A binding site built mostly from loops poses a mixed chemical problem: a partner has to cover scattered nonpolar side chains while accommodating the charges and exposed backbone groups between them. The site considered here belongs to a polysaccharide pyruvyl transferase family protein from Acinetobacter, and its partner is a helical minibinder of 85 residues. All structures and binding effects described are computed, not measured.

Target sequence: MSIFSRKKKPLGFENQACLTINKDGLINAKPPIFAYWWDVNQNFGDWIGPWLIGLMTDRVVINTRDQRVNESLFSVGSILGHITEDQGVVDIWGSGLIAPLEQKKILKRLKSSFIPQIHAVRGTLTQQEIQNKLNWKVPNVYGDPALLISDYYQPHSLDIKIAICPHHIHYQEVKNKLAGCDDIHVVDVMQSPEKVIDEIASADVCLSSSLHGLIIAQAYEVPWKWLRFSEDQLVGDKFKFYDFFSIFENGEKILPIDVSYEHLDQAFIRLQANTGSLGKMNISLNDLKNSFPL

Starting binder sequence: MKRVKDKDKEAYYLYFLIKAFTKRVKRNPMPEDGKYYLRAREKYLEYVKKNPKVPKELKEVYKEYVKVMKKNKGKKGFQGLDFSL

Co-folded model of the target and the binder:
Amino acid sequence: MSIFSRKKKPLGFENQACLTINKDGLINAKPPIFAYWWDVNQNFGDWIGPWLIGLMTDRVVINTRDQRVNESLFSVGSILGHITEDQGVVDIWGSGLIAPLEQKKILKRLKSSFIPQIHAVRGTLTQQEIQNKLNWKVPNVYGDPALLISDYYQPHSLDIKIAICPHHIHYQEVKNKLAGCDDIHVVDVMQSPEKVIDEIASADVCLSSSLHGLIIAQAYEVPWKWLRFSEDQLVGDKFKFYDFFSIFENGEKILPIDVSYEHLDQAFIRLQANTGSLGKMNISLNDLKNSFPL
Amino acid sequence: MKRVKDKDKEAYYLYFLIKAFTKRVKRNPMPEDGKYYLRAREKYLEYVKKNPKVPKELKEVYKEYVKVMKKNKGKKGFQGLDFSL
Repeated sequence: MSIFSRKKKPLGFENQACLTINKDGLINAKPPIFAYWWDVNQNFGDWIGPWLIGLMTDRVVINTRDQRVNESLFSVGSILGHITEDQGVVDIWGSGLIAPLEQKKILKRLKSSFIPQIHAVRGTLTQQEIQNKLNWKVPNVYGDPALLISDYYQPHSLDIKIAICPHHIHYQEVKNKLAGCDDIHVVDVMQSPEKVIDEIASADVCLSSSLHGLIIAQAYEVPWKWLRFSEDQLVGDKFKFYDFFSIFENGEKILPIDVSYEHLDQAFIRLQANTGSLGKMNISLNDLKNSFPL
Repeated sequence: MKRVKDKDKEAYYLYFLIKAFTKRVKRNPMPEDGKYYLRAREKYLEYVKKNPKVPKELKEVYKEYVKVMKKNKGKKGFQGLDFSL
């Protein structure tokens, strides 16, 4: 087999996160890290993984999506179901599923892949699915690694009261509905991870329909509330949220605020912001950090 | 899936590293790209000096990288760089 992969070009936009980490890594002549992330969308949540890995290791992080490679690290995101034979030897560190493994096509592909080395998964729902349906052994080490970003990045302070962080498919409607509000900042998740994190971490409270909006709020100890829009439902709907919440005491009891675009307005958001809270951690983030395989 | 053998590792890392740096510069050139170019070029030239056979794919990605970097030669961080192959 050729040592060089030949595949269609990656779609989307390369995140600046890999750049900030590379400067000392390349100087030190450290080998690159091959990691998988979903670079198709300009969504900050999909780009936190390579940024965090770079911060932790001071090594260049190279995306393995759409390339035939010998090895891949799967970290932040609902990307566990993306494993193919092109990914080589796979290490999983905190990744999750986007939805239950119901599709026979996905199950067949995963069963025919090499068994990954699993160091941690995002939560117990992902653990249960892959143990029950794939018979893969999964350690009791949990958490989305984006939770660790606050150990490595000190956000720039901004004057923000209420941050609303819509998923990228909700963004335009939310922005239009909340235009002209002085006390409500609509976070554009298509900005760099640094800018998105600065905005969330500066807020008094974060309301989010983006999973990583909630994770970042939790990581920087910003009270948060889960929003769920009746329009433009996310793939897998609630699954990835409850998978993340499984790291909290009573996480299964966390309810979204269900809202339609018709009923979204400033008064609604101000009222819901008063109910923001933090999850009470029921896992060891040190265990998660120490499970990093590189 | 099999790992690349040790004697091929340097070419493998260099190929994917140069390919990744090229994509970055094409999308959004930044001053630090000049520093990455200096180091990547140094490693490439060392590899070529040591190895009588250079994989075609590695040569091709390097040529594209030099071309892309040269297009930015007037920008901050790109001044004074050597764009010879």

Each step edits the parent, the best binder up to that point, and is judged against it.

Step 1 makes two edits in helix 1, Y to T at position 15 and F to W at position 21, and predicted affinity falls. Position 15 has no stable target contact in either form, while W21 lies against target L26 as F21 does. The binder shifts, perhaps to fit the larger ring, but the two edits cannot be separated. Neither is kept.

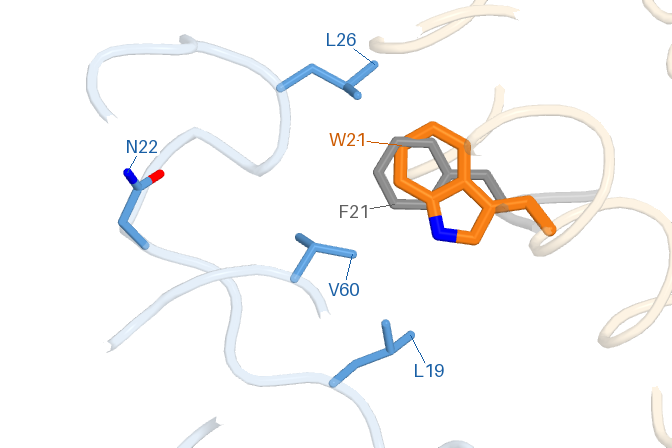
F to W at position 21, with the old side chain in gray, the new one in orange, and target L19, N22, L26 and V60 in blue. Dashes in these pictures mark polar contacts in a single prediction; the text follows the consensus of the predictions, so the two can differ.

Step 2, Y to D at position 13 in helix 1, is predicted to boost binding. The tyrosine covers target P31, P32 and F34, whereas the aspartate meets only P32. Since packing shrinks, the benefit may come from lower bulk or from a negative charge near target K30 and R59. This variant becomes the parent.

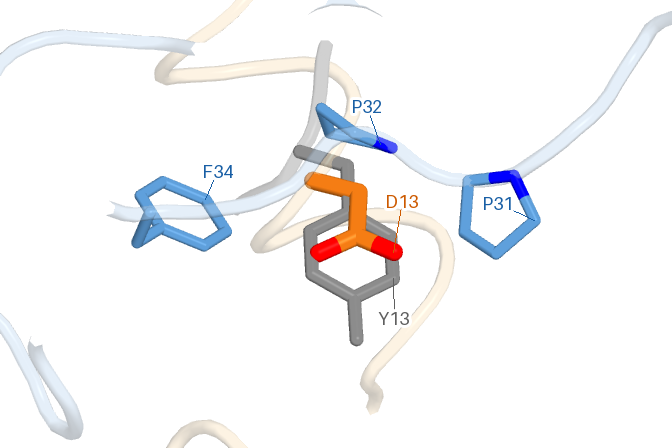
Y to D at position 13, with target P31, P32 and F34.

Step 3, F to L at position 21, gives a far poorer predicted binder and is discarded. In this parent the ring rests on target L19, I21 and L26, a nonpolar patch that leucine may be too small to span. The variant cannot be placed reliably, so this remains an inference.

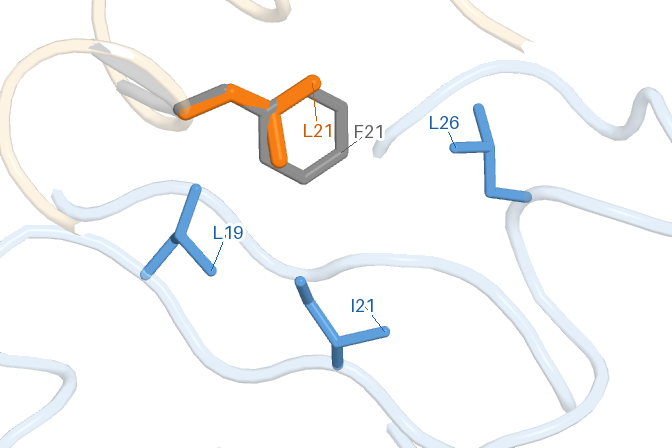
F to L at position 21, overlaid on the parent's pose, with target L19, I21 and L26.

Step 4, L to I at position 17 in helix 1, is predicted to be neutral. Moving the side-chain branch trades contact with target V60 and I62 for contact with P32, apparently an even exchange of nonpolar surface. The parent keeps L17.

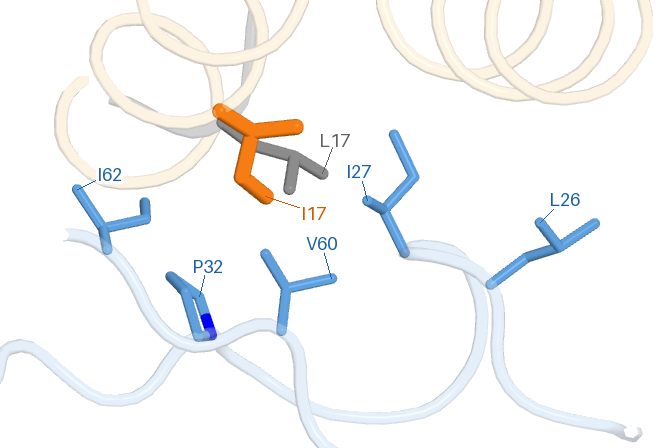
L to I at position 17, with target P32, V60 and I62.

In step 5, F to L at position 16 in helix 1, predicted affinity falls sharply. The parent's F16 sits against target F34, Q67 and V69, whereas the variant has no dependable pose. A broad, flat ring probably fits this surface as a branched chain cannot, and F16 stays.

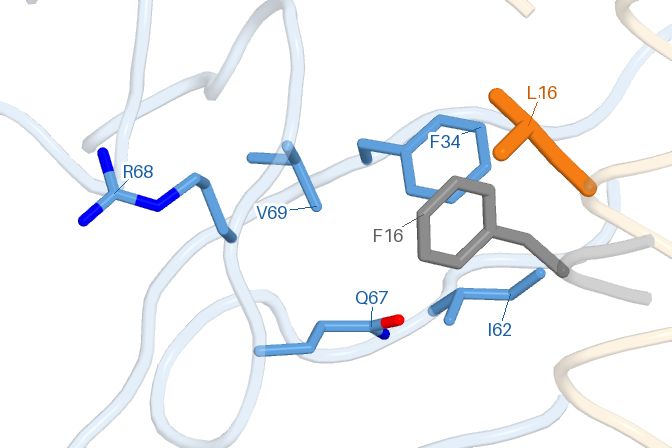
F to L at position 16, with target F34, Q67 and V69.

Step 6 combines D to I at position 6, in the N-terminal loop, with Y to M at position 62, in helix 3, and is predicted to be beneficial. Neither position holds a steady target contact before or after, so direct contacts do not explain the gain. Binder M1 newly meets target D66 and Q67, which suggests an indirect effect on the loop. Both edits pass into the parent.

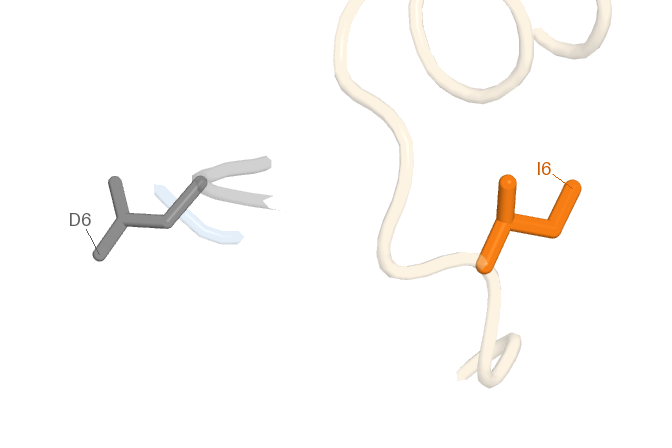
D to I at position 6, with the old binder overlaid on the new pose and no target residue near enough to draw.

Step 7 pairs R to E at position 3, in the N-terminal loop, with D to R at position 13, and is predicted to be strongly deleterious. In the parent, R3 lies against target R68 and hydrogen-bonds to the V69 backbone, while D13 touches target P32. Arginine at 13 might be repelled by target K30 and R59, but with two charge reversals and no reliable pose, the cause is uncertain. The parent stands.

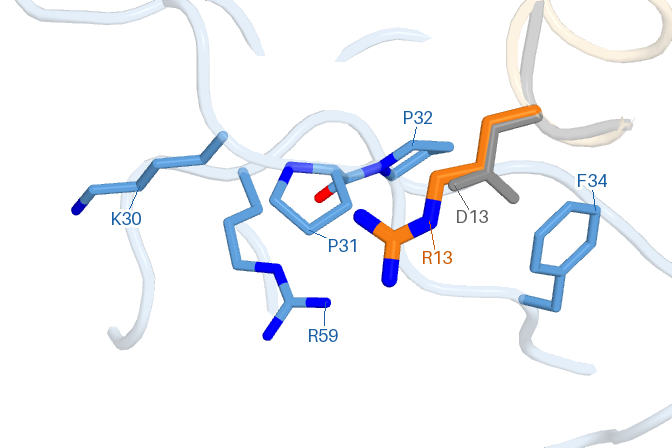
D to R at position 13, overlaid on the parent's pose, with target K30, P32 and R59.

Step 8 applies F to L at position 16 to the current parent, and it is again predicted to diminish binding greatly. No trustworthy placement emerges, so the ring's fit against target F34, Q67 and V69 seems to matter in both backgrounds. The edit is dropped.

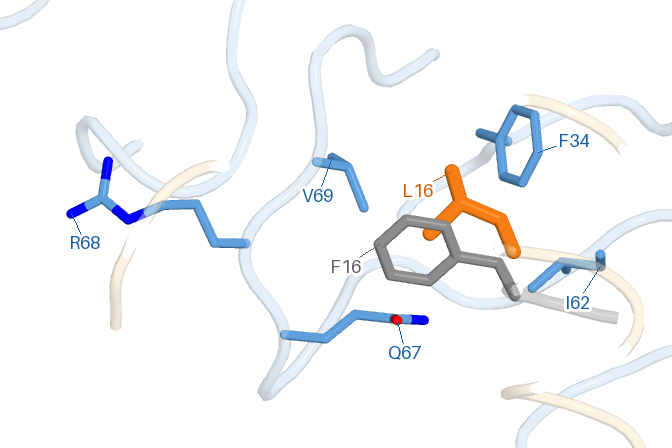
F to L at position 16, with target F34, I62, Q67, R68 and V69.

Step 9 applies F to L at position 21 to the current parent, and this time predicted affinity rises. Here F21 touches only target I27, unlike in step 3. Leucine keeps that contact and adds target L19, while binder A20 and K23 gain target L19 and C18 respectively, and binder L17 leaves target V60. The edits at 6 and 62 may have reseated the helix so that a smaller side chain fits better. L21 is carried forward.

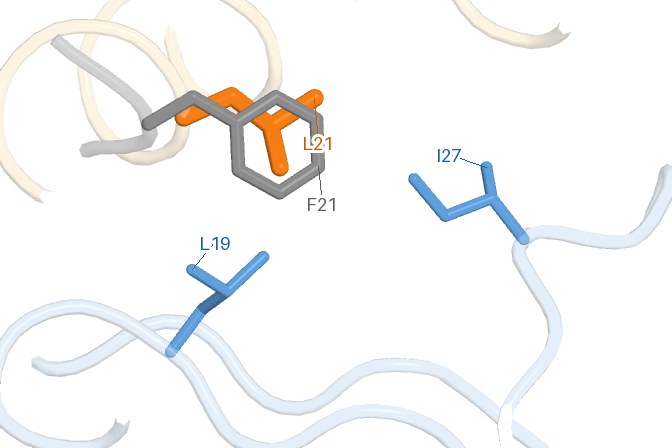
F to L at position 21, with target L19 and I27.

Step 10 introduces M to R at position 1, in the N-terminal loop, and K to H at position 35, in helix 2, leaving predicted affinity about level. R1 preserves methionine's packing against target D66, Q67 and R68, and adds a salt bridge and a backbone hydrogen bond with D66. Position 35 merely grazes the target, at G25 before and D24 after. The new polar bonds may only repay the cost of shedding water. Neither edit is retained.

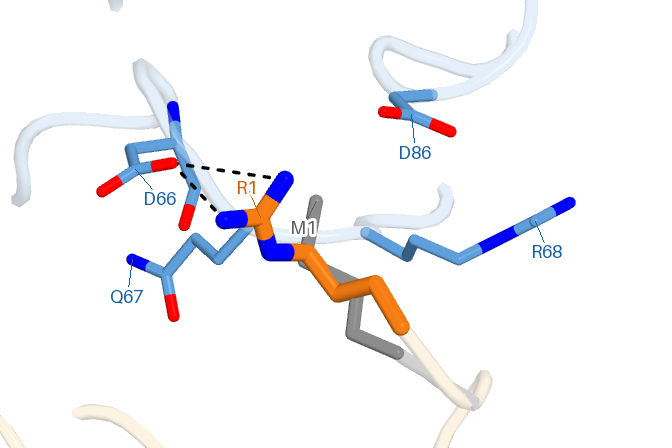
M to R at position 1, with target D66, Q67 and R68.

Step 11 joins M to R at position 1 with Y to E at position 36, in helix 2, and yields a poorer predicted binder. R1 now forms salt bridges with target D66 and D86. E36 gives up tyrosine's packing against target I21 and I27 for G25 and L26, hydrogen-bonding to the L26 backbone, and helix 1 loses contacts with target C18 and L19. Given step 10, the loss of the ring is the likelier cause, though it is not isolated. Both edits are set aside.

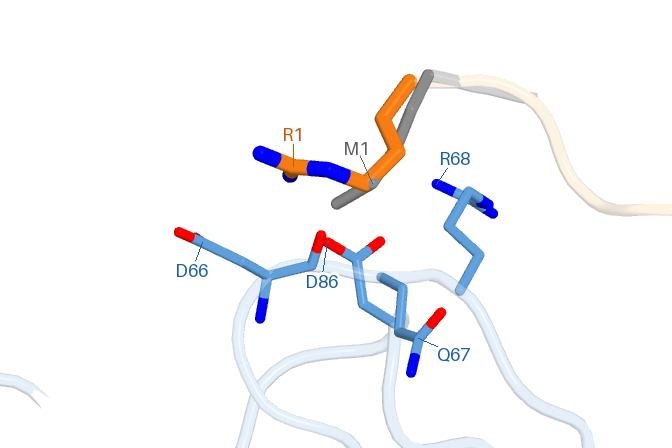
M to R at position 1, with target D66, Q67, R68 and D86.

Step 12, R to Y at position 24 in helix 1, is predicted to diminish binding. Tyrosine still meets target N15 and L19 and adds C18, but arginine's hydrogen bond to the N15 backbone disappears. The binder also shifts, drawing its L21 and Y36 off target I27. A long, flexible donor may help hold the helix in register, and R24 remains.

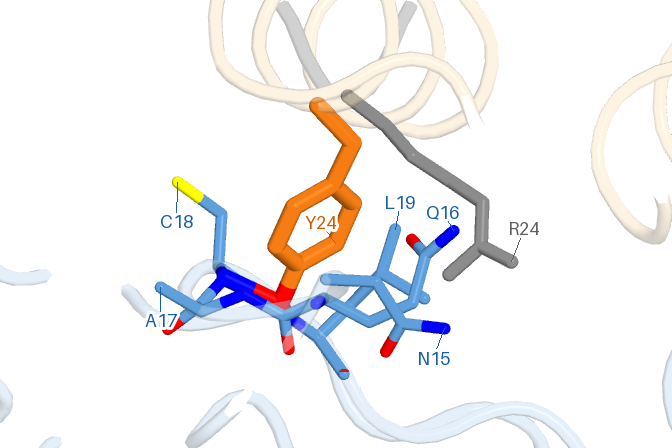
R to Y at position 24, with target N15, C18 and L19.

Step 13, R to E at position 3 alone, is predicted to be neutral and is not adopted. Glutamate only brushes target R68 and lacks arginine's hydrogen bonds to the V69 and E85 backbone, but relief of the repulsion from R68 may compensate. This points to position 13 as the source of the loss in step 7, although the parents differ.

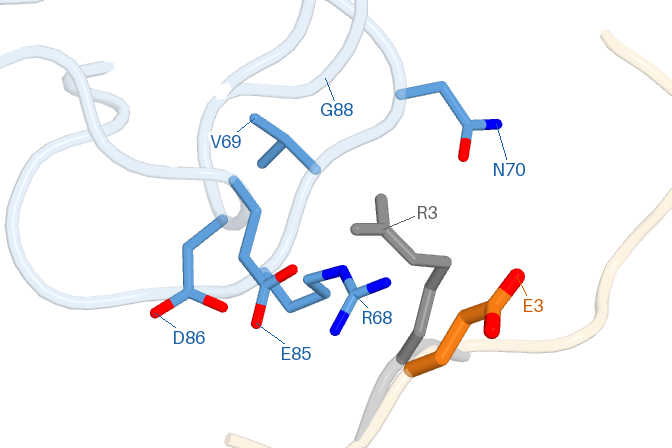
R to E at position 3, with target R68, V69 and E85.

With step 14, F to D at position 16 plus K to N at position 43 in helix 2, predicted affinity falls steeply. The edits remove the ring lying on target F34, Q67 and V69 and the lysine that hydrogen-bonds to the target N28 backbone, and no credible pose results. A charge on that largely nonpolar patch is probably costly, though position 43 may contribute. The parent is unchanged.

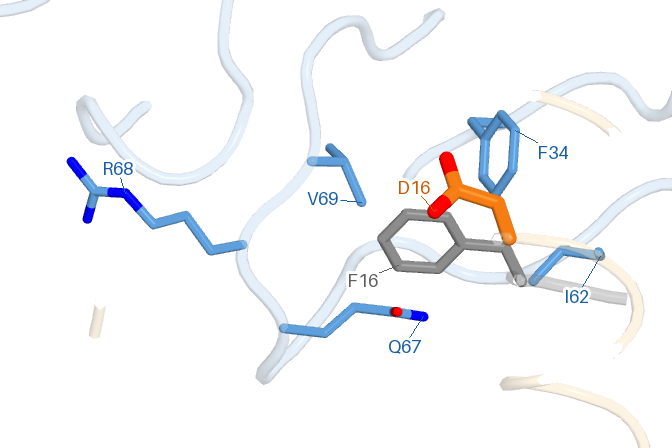
F to D at position 16, with target F34, Q67 and V69.

Step 15, F to Y at position 16, makes little difference to predicted binding. Tyrosine maintains the packing against target F34, Q67 and V69, and its added hydrogen bond to the R68 backbone brings no evident gain. The aromatic ring appears to be what counts, and the parent keeps F16.

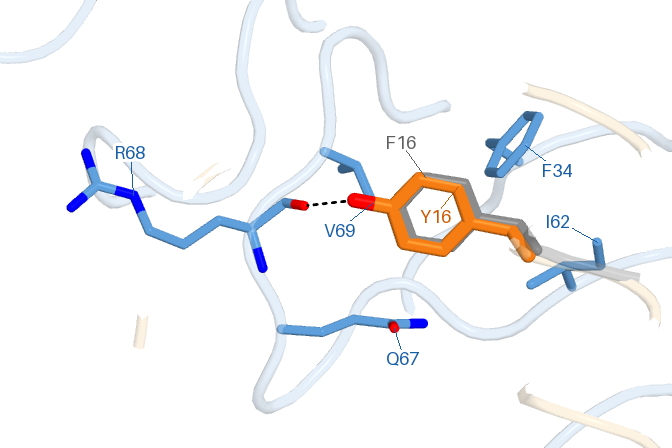
F to Y at position 16, with target F34, Q67, R68 and V69.

Step 16 makes Y to R at position 12 and R to P at position 27, both in helix 1, and is predicted to be deleterious. R12 still touches and hydrogen-bonds to target N70, but loses tyrosine's bond to that residue's backbone and its contact with F34. P27 gives up target C18 and only skims E14 and N15. Either the missing ring or proline's tendency to disrupt helices could be responsible, and neither edit is kept.

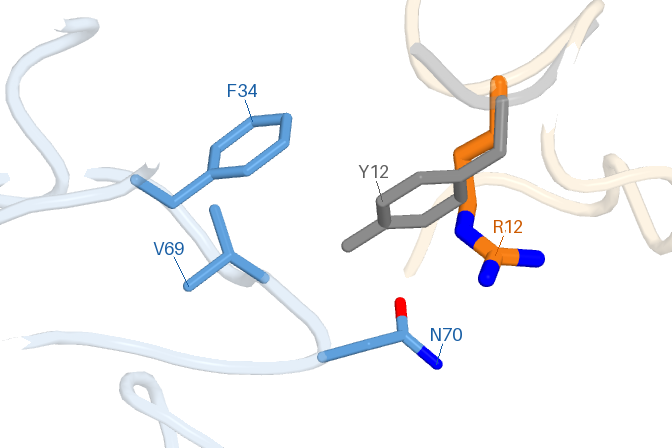
Y to R at position 12, with target F34, V69 and N70.

The best design overall is that of step 9, a far better predicted binder than the start, with a confidently modelled interface. It carries D to I at position 6, Y to D at 13, F to L at 21 and Y to M at 62.

Final binder sequence: MKRVKIKDKEAYDLYFLIKALTKRVKRNPMPEDGKYYLRAREKYLEYVKKNPKVPKELKEVMKEYVKVMKKNKGKKGFQGLDFSL

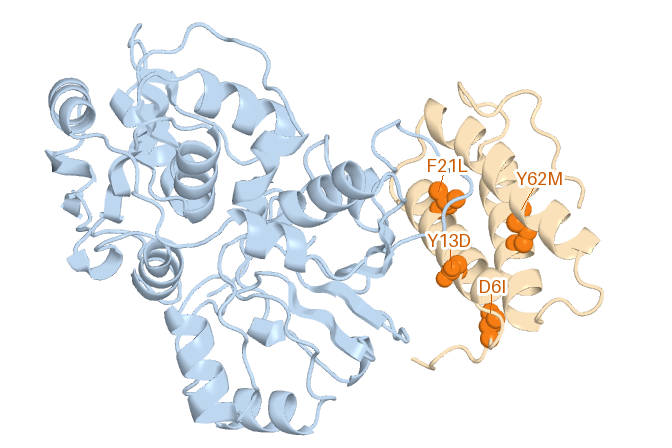
The final complex, with the target in pale blue, the binder in pale orange, and side chains that differ from the start as orange spheres.

For this target, the predictions favor an interface carried by helix 1. The clearest preference is an aromatic ring, F or Y, at binder position 16, against target F34, Q67 and V69. Aspartate suits position 13, and arginine at 24 reaches the target N15 backbone. Position 21 takes a nonpolar side chain whose best size depends on context, with leucine favored only once I6 and M62 are present. Paired edits suggest, less firmly, keeping binder Y12 against target F34 and N70, and binder Y36 against target I21 and I27. Extra polar bonds at positions 1 and 16 show no clear predicted benefit. The choices to avoid are leucine or aspartate at 16, tyrosine at 24, and probably a positive charge at 13 or a charged residue in place of the rings at 12 and 36.